Biochemist: The target is a bacterial Dabb family protein, and the binder is an antibody Fv.

Target sequence: MVYHIVMWNFLDSMTEEEKKSAGSRIKEELMAVKEQVKGAISIEVILSPLSSSNMEMALMSSFENEKALKQYQEHPAHLKAADYIRKVTCSRACMDYEI

Starting Fv: VH: EVQLLESGGGLVQPGGSLRLSCAASGFTDDDSFMAWVRQAPGKGLEWVSRINVPVDFTHYADSVKGRFTISRDNSKNTLYLQMNSLRAEDTAVYYCAGEVRNPQGPDGRLSGNALDHWGQGTLVTVSS VL: DIQMTQSPSSLSASVGDRVTITCRASQSTKNHLAWYQQKPGKAPKLLIYKASFLQTGVPSRFSGSGSGTEFSLTISGLQPDDFATYYCQQGEKGLYTFGQGTKVEIK

The predicted pose of the binder on its target:
């Protein structure tokens, strides 16, 4: 099983209302891709971090294998979502691992 | 070579309307924060309106709420300010300004809402 | 609303002088403060963003400091090109508020 963890901050020029709107759209778009990719097991977008966090948004996902993760990442709908995410976020961190 | 160019200013009577345009070149405004800032003759700078283009979210100064509308045309890389119910105190030079990606900033883009690109301004005169 | 107060409103100085302009906010702006230079008939030009970061192409004689509610712009070794009006601007919470301006004139 392959896990794909990504974290971001929103741009510091964004208001709280803008962050909430952008986060909701990102969650909707990433969740929609799951239904189109065979081997995607779980996809969660975290938008309400606790106050101890230094990151504002996270993707917590799992896939049957690396091939399924690659198919998810290369899906046209995911590429479109990733392009939007790059426009509104910074400080991207990613960890992929297998158990 | 980012450039912003305002147009649409002129003389208008109180209660009238104008639409200002801001043409962007050297970048697209579909991933930018854009604003209108005005300066009355002999006065300081006053923020008017802001759009977060990717999020499609708009904000207005209290002095213009309900009268002015900021918008953009996705196909033309052009920002607009529709000004209705104009008053004498709206007389000013109107600047289009924005935050464009700055790869030399600490986060490559973030400026804390600083406006790093400005047009040359367009004059709006509201006079009877 | 956050209000920004600059001081002085004007000053006279000579080439080579060190000048300091201050900006006080009515509420904390954290470090979301910018400084602009404006010459007559021209658009403002960004000098400093996030209180202390120098914008690309701005001479190193310009520097900014401060956080929260008190900020300063310093010009070390004033040049003829520096005679202009200077504005501070806060950017906290996505609203823009400018100070009233400080005019720097030749003595």
């Amino acid at each position: 099983m392959v896990y794909h963890i990504v974290m971001w901050n929103f741009l510091d020029s964004m208001t709280e209302e803008e962050k909430k709107s952008a986060g909701s759209r990102i969650k909707e778009e990433l969740m929609a891709v799951k239904e189109q990719v065979k081997g995607a097991i779980s996809i969660e977008v975290i938008l309400s971090p606790l106050s101890s966090s230094n990151m504002e948004m996270a993707l917590m996902s799992s896939f049957e294998n690396e091939k399924a993760l690659k198919q998810y990442q290369e899906h046209p709908a995911h590429l479109k979502a990733a392009d939007y995410i790059r426009k509104v976020t910074c400080s991207r961190a990613c960890m992929d691992y297998e158990i | 070579e980012v450039q912003l160019l305002e147009s649409g200013g002129g003389l208008v009577q109180p209660g009238g309307s104008l639409r200002l345009s801001c043409a962007a070149s050297g970048f697209t405004d579909d991933d930018s924060f854009m604003a209108w800032v005005r300066q009355a003759p002999g006065k300081g700078l006053e923020w008017v309106s802001r759009i977060n283009v990717p999020v499609d979210f708009t904000h207005y100064a209290d002095s213009v709420k309900g009268r002015f509308t900021i918008s953009r045309d996705n196909s033309k890389n052009t920002l607009y300010l529709q000004m209705n119910s104009l008053r004498a105190e709206d007389t000013a030079v109107y600047y289009c300004a924005g935050e464009v990606r700055n790869p030399q900033g600490p986060d490559g883009r973030l400026s804390g809402n600083a406006l790093d690109h400005w047009g040359q301004g367009t004059l709006v005169t509201v006079s009877s | 609303d956050i209000q920004m107060t600059q001081s002085p409103s004007s000053l006279s100085a000579s080439v080579g002088d060190r000048v300091t302009i201050t900006c006080r906010a009515s509420q904390s702006t954290k470090n979301h403060l910018a400084w602009y230079q404006q010459k007559p008939g021209k658009a403002p030009k960004l000098l400093i963003y996030k209180a202390s970061f120098l914008q690309t192409g701005v001479p190193s004689r310009f520097s900014g400091s401060g956080s929260g509610t008190e900020f300063s712009l310093t010009i070390s070794g004033l040049q003829p090109d520096d005679f202009a009006t200077y504005y501070c601007q806060q950017g906290e919470k996505g609203l823009y508020t400018f100070g009233q301006g400080t005019k720097v004139e030749i003595k």

Where is the site?

Structural biologist: It spans a loop from target L11 to T15, the helix carrying E17 and E18, and a stretch from Y84 to C90 that includes the basic R86 and K87. Numbering is sequential along each chain, not by an antibody scheme. All structures and binding effects here are inferred by computation, not observed. Each step is compared with the template, the best design so far.

Biochemist: The first step changes D to I at VH position 31, L to P at VH position 110, and H to W at VL position 32. What happens?

Structural biologist: VH D31 has no lasting target contact, VH L110 rests against target L11 and D12, and VL H32 against D12. The variant ranks better and becomes the template. VH I31 stays clear of the target, VH P110 keeps L11, and VL W32 keeps D12. VH R109 gains a salt bridge to D12, though VH G112 loses its hydrogen bond there. Proline may stiffen CDR-H3, but no single change can be credited.

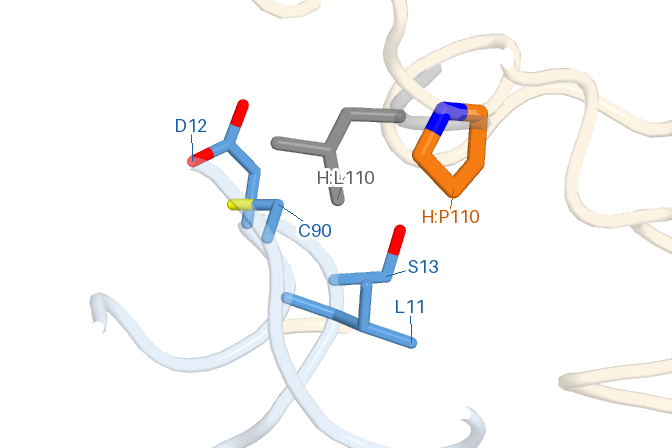
L to P at VH position 110 near target L11, D12, S13 and C90, with the old side chain gray, the new one orange and target residues blue. These views use one predicted model apiece and draw its polar contacts as dashes; a bond that most other predictions lack is treated as absent in the text.

Biochemist: What about R to Y at position 50, N to K at position 52, and V to K at position 55, all in VH?

Structural biologist: These CDR-H2 residues converge on target E18: R50 forms a salt bridge, N52 a hydrogen bond, and V55 leans against it. R50 also hydrogen-bonds to the target S13 backbone. Predicted binding is far weaker, and no reliable pose emerges. Lysines might seem to suit a glutamate, but they probably cannot replace that precise arrangement.

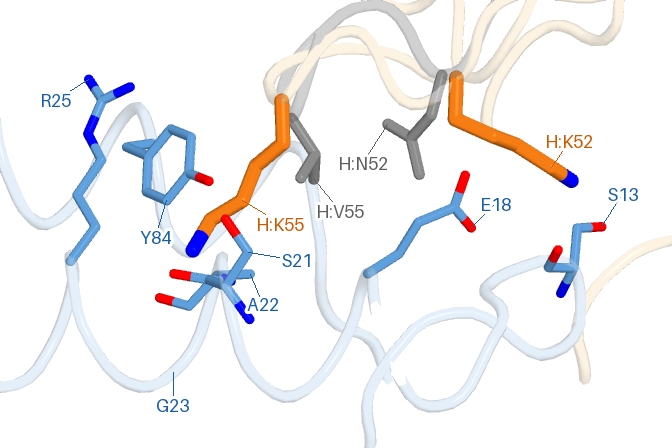
V to K at VH position 55 and N to K at VH position 52, laid onto the template's pose near target E18, S21, A22 and R25.

Biochemist: And W to Y at VL position 32?

Structural biologist: VL W32 lies against target D12. The variant ranks about the same, so tryptophan stays. Tyrosine only grazes D12, suggesting that close contact here matters little.

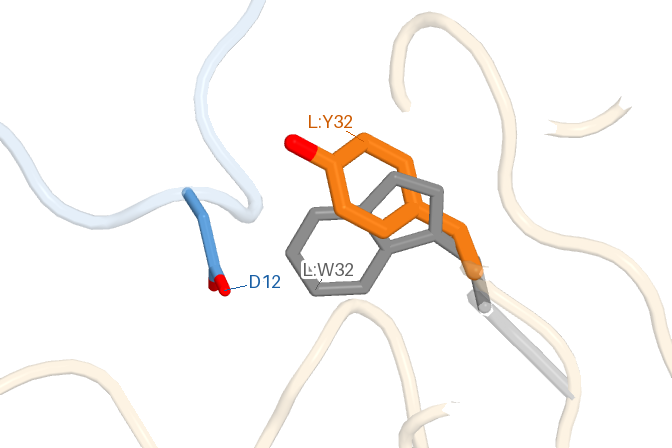
W to Y at VL position 32, beside target D12.

Biochemist: Next come D to G at position 29, N to R at position 52, and R to E at position 101, all in VH.

Structural biologist: VH D29 brushes target R86 and K87, VH N52 hydrogen-bonds to E18, and VH R101 sits against R86 despite their like charges. The set is strongly disfavored by the calculation, with no trustworthy pose. A long basic residue may fit poorly at position 52, as lysine also suggests, but neither is tested alone.

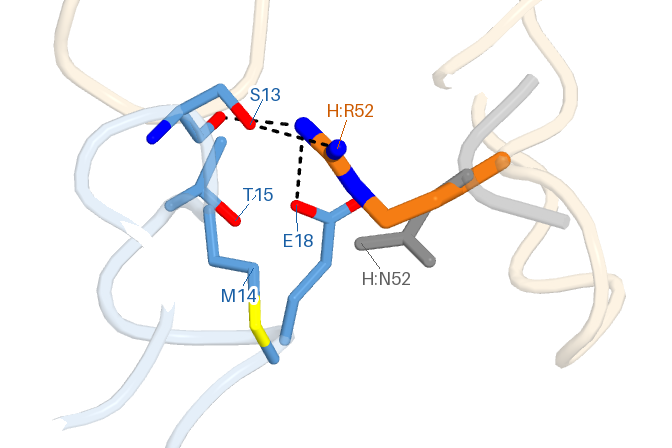
N to R at VH position 52, near target S13, M14, T15 and E18.

Biochemist: What of D to E at position 30, R to H at position 50, and P to L at position 54, again in VH?

Structural biologist: In the template, VH D30 pairs with target R86, VH R50 holds S13 and E18, and VH P54 nestles against K87 and V88. This variant underperforms badly in silico. VH E30 and H50 make no steady contact, while VH L54 touches V88 and hydrogen-bonds to Y84 through its backbone. VH F33 also loses target S13 and M14. The missing salt bridges are a plausible cause.

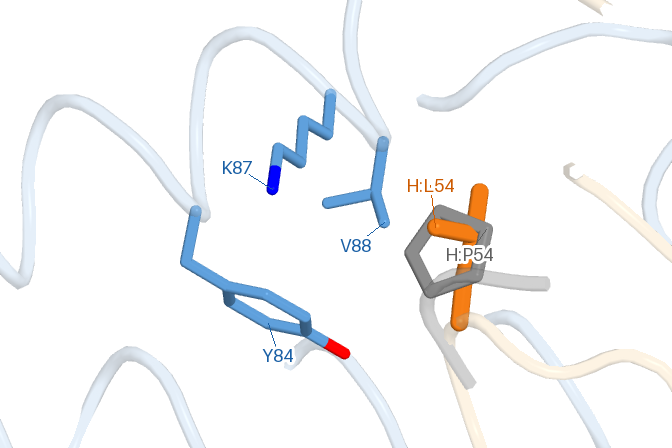
P to L at VH position 54, near target Y84, K87 and V88.

Biochemist: How does P to T at VH position 106 fare?

Structural biologist: This CDR-H3 proline has no regular contact with the target. Predicted binding is essentially unchanged, and the template stands. Threonine makes none either, which probably explains the tolerance.

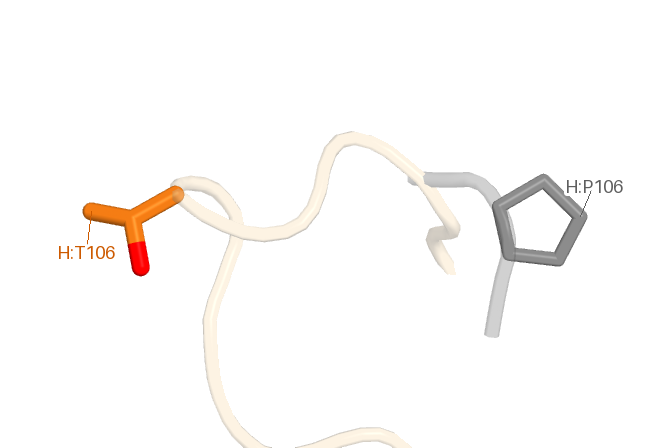
P to T at VH position 106, with the old binder laid onto the new pose and no target residue close enough to draw.

Biochemist: And G to V at VH position 112?

Structural biologist: VH G112 just skims target S13. The calculation is indifferent, so glycine remains. Valine does not engage the target. VH E99 and N113 lose hydrogen bonds to S13 while VH S111 gains one, so the loop may compensate by rearranging.

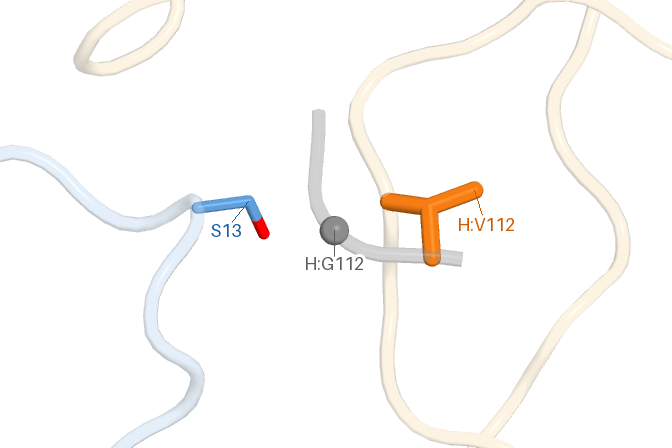
G to V at VH position 112, beside target S13.

Biochemist: What does F to V at VH position 57 do?

Structural biologist: VH F57 lies across target E17, E18 and S21 on the helix. The variant ranks level with the template and is not kept. Valine reaches only E18, so the aromatic ring appears dispensable.

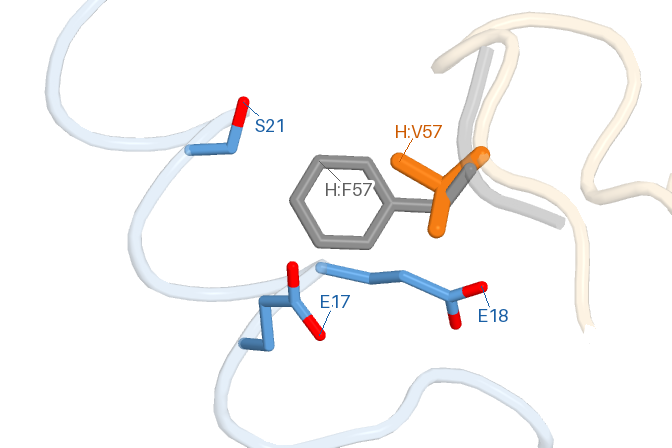
F to V at VH position 57, near target E17, E18 and S21.

Biochemist: What about G to A at VH position 112?

Structural biologist: Again the glycine has only a glancing contact with target S13. Predicted binding hardly moves, and the template is retained. Like valine, alanine stays off the target, and VH S111 bonds to S13 as VH E99 lets go. A modest side chain seems to be accommodated without adding anything.

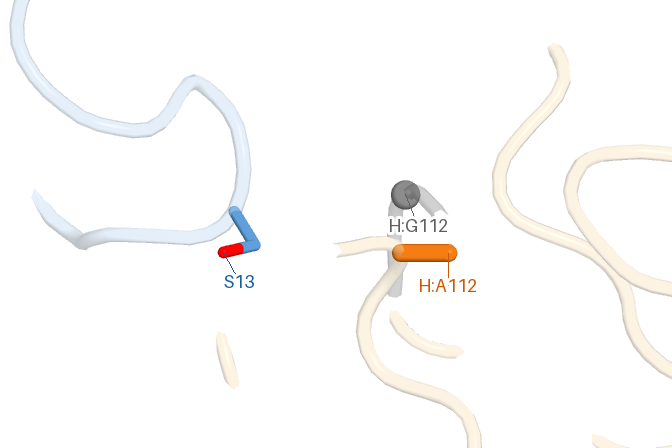
G to A at VH position 112, beside target S13.

Biochemist: And F to I at VH position 57?

Structural biologist: The phenylalanine covers target E17, E18 and S21. This change is predicted to strengthen binding and enters the template. Isoleucine gives up S21 but touches both glutamates, whereas valine misses E17. It may fit their aliphatic stems more snugly than the ring does, though the contacts alone do not explain the gain.

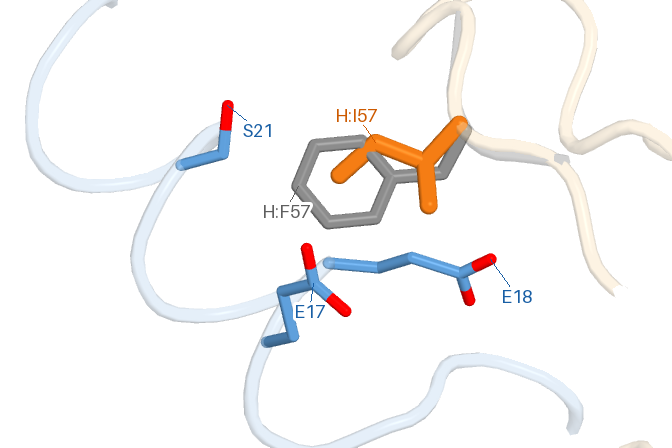
F to I at VH position 57, near target E17, E18 and S21.

Biochemist: Next is P to A at VH position 54.

Structural biologist: VH P54 rests on target K87 and V88. The change is predicted to weaken binding, so proline stays. Alanine shifts to Y84, touching it and forming a backbone hydrogen bond, much like the bond leucine makes. That apparently does not repay the loss of proline's fit against K87 and V88, or of its rigidity.

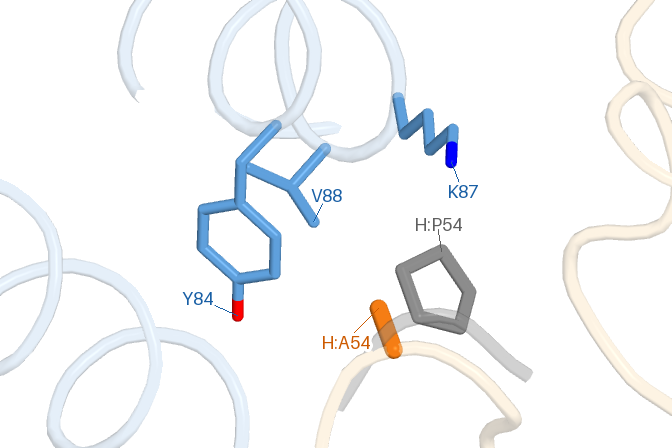
P to A at VH position 54, near target Y84, K87 and V88.

Biochemist: What about V to M at VH position 55, R to W at VH position 101, and G to Y at VL position 94?

Structural biologist: VH V55 touches target E18, VH R101 hydrogen-bonds to the R86 backbone, and VL G94 grazes S13. The combination performs about equally in silico and is not adopted. VH M55 spreads over E18, S21, A22, Y84 and V88, but neither new aromatic engages the target, and VH R109 loses D12 and C90. Gains and losses may cancel.

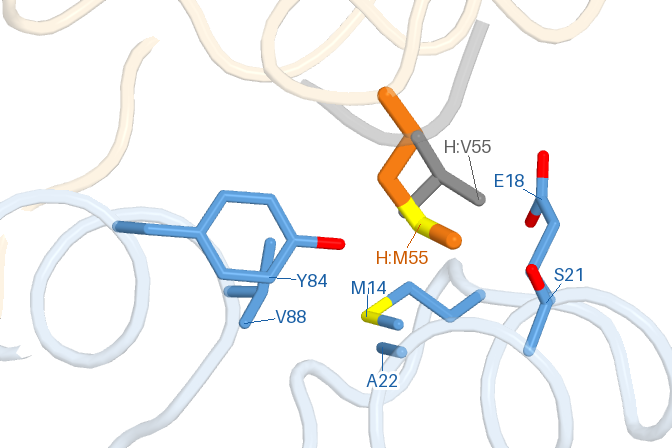
V to M at VH position 55, near target E18, S21, A22, Y84 and V88.

Biochemist: And G to Y at VH position 108?

Structural biologist: VH G108 makes only faint contact with target C90. The variant outperforms the template in silico and replaces it. Tyrosine settles against C90, while VH R109 loses that contact and its salt bridge to D12. An aromatic ring suits a fairly nonpolar cysteine, and covering it probably outweighs the lost ion pair.

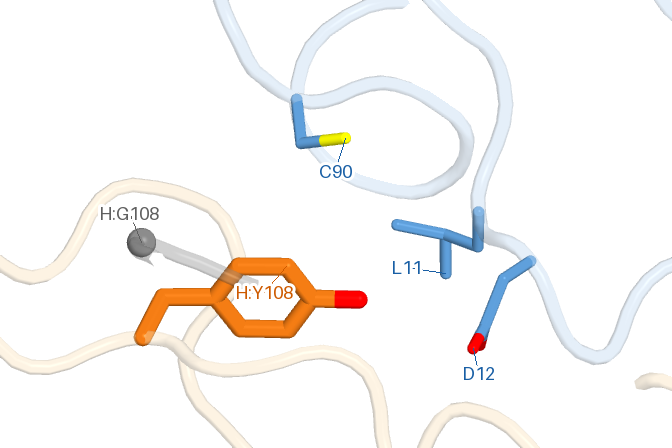
G to Y at VH position 108, near target L11, D12 and C90, with the old binder laid onto the new pose.

Biochemist: How about N to H at VH position 113?

Structural biologist: VH N113 lies against target S13 and hydrogen-bonds to it through its own backbone. The variant ranks far worse and is dropped. Histidine still touches S13 and bonds to the backbones of D12 and S13, so the contacts do not account for the result. The bulkier ring might strain the loop.

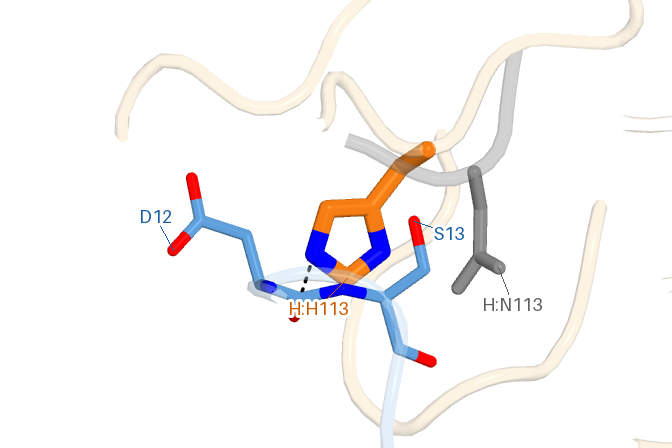
N to H at VH position 113, beside target D12 and S13.

Biochemist: And S to G at VH position 111?

Structural biologist: In the template, VH S111 hydrogen-bonds to target S13. The ranking is much the same, so serine stays. Glycine merely brushes D12 and S13, implying that this bond contributes little.

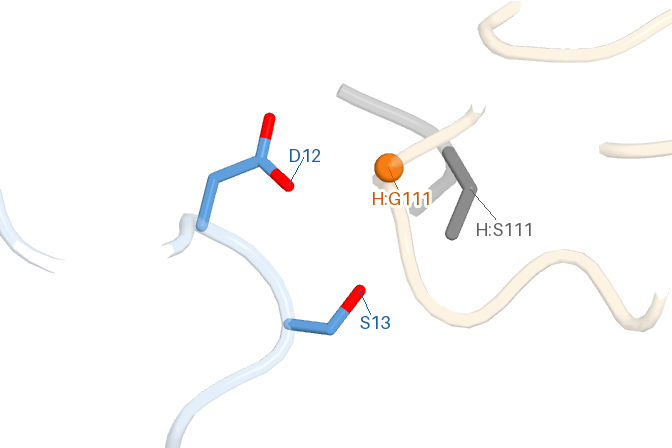
S to G at VH position 111, beside target D12 and S13.

Biochemist: What about I to H at position 57, Q to D at position 104, and G to L at position 112, all in VH?

Structural biologist: VH I57 touches target E17 and E18. VH Q104 lies against R86 and hydrogen-bonds to the backbones of R86 and T89, and VH G112 now has a backbone hydrogen bond to D12. Predicted binding is much weaker, with no dependable pose. Aspartate may be too short to replace glutamine, histidine too polar, or leucine too bulky; the effects cannot be separated.

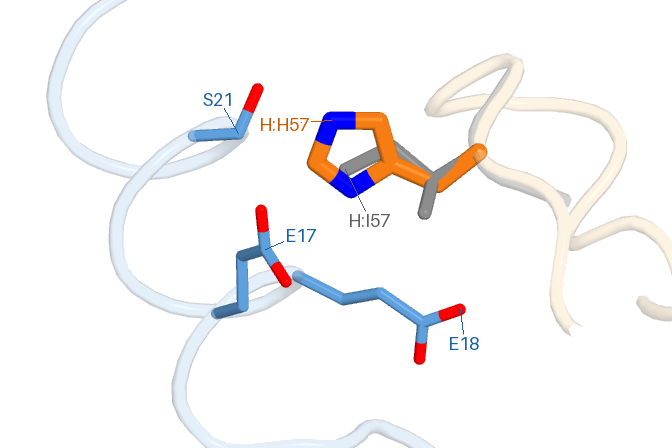
I to H at VH position 57, near target E17, E18 and S21.

Biochemist: Which design is best overall?

Structural biologist: The template carrying VH I31, I57, Y108 and P110 with VL W32. It ranks far better than the start, and its interface is predicted with confidence.

Final Fv: VH: EVQLLESGGGLVQPGGSLRLSCAASGFTDDISFMAWVRQAPGKGLEWVSRINVPVDITHYADSVKGRFTISRDNSKNTLYLQMNSLRAEDTAVYYCAGEVRNPQGPDYRPSGNALDHWGQGTLVTVSS VL: DIQMTQSPSSLSASVGDRVTITCRASQSTKNWLAWYQQKPGKAPKLLIYKASFLQTGVPSRFSGSGSGTEFSLTISGLQPDDFATYYCQQGEKGLYTFGQGTKVEIK

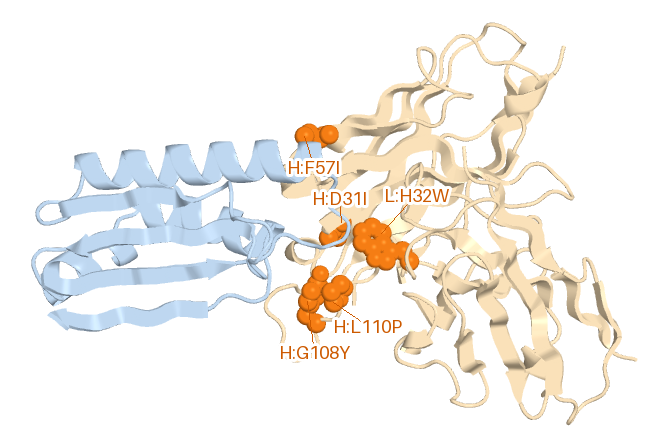
The whole final complex, with the target pale blue, the binder pale orange and side chains that differ from the start as orange spheres.

Biochemist: So what does this target want from a binder?

Structural biologist: The predictions favor polar partners for target E18, supplied by VH R50 and N52, with isoleucine at VH position 57 against E17 and E18. At the target's D12 to M14 loop, they favor keeping the compact VH N113, alongside VH F33. On the other side, they favor VH P54 against K87 and V88 and a tyrosine at VH position 108 over C90, with VH Q104 reaching the backbone nearby.

VH positions 106, 111 and 112 and VL position 32 tolerate the single substitutions tried. The predictions argue against histidine at VH position 113 and alanine at VH position 54. They also discourage replacing VH R50 or N52, although that evidence comes only from combined changes.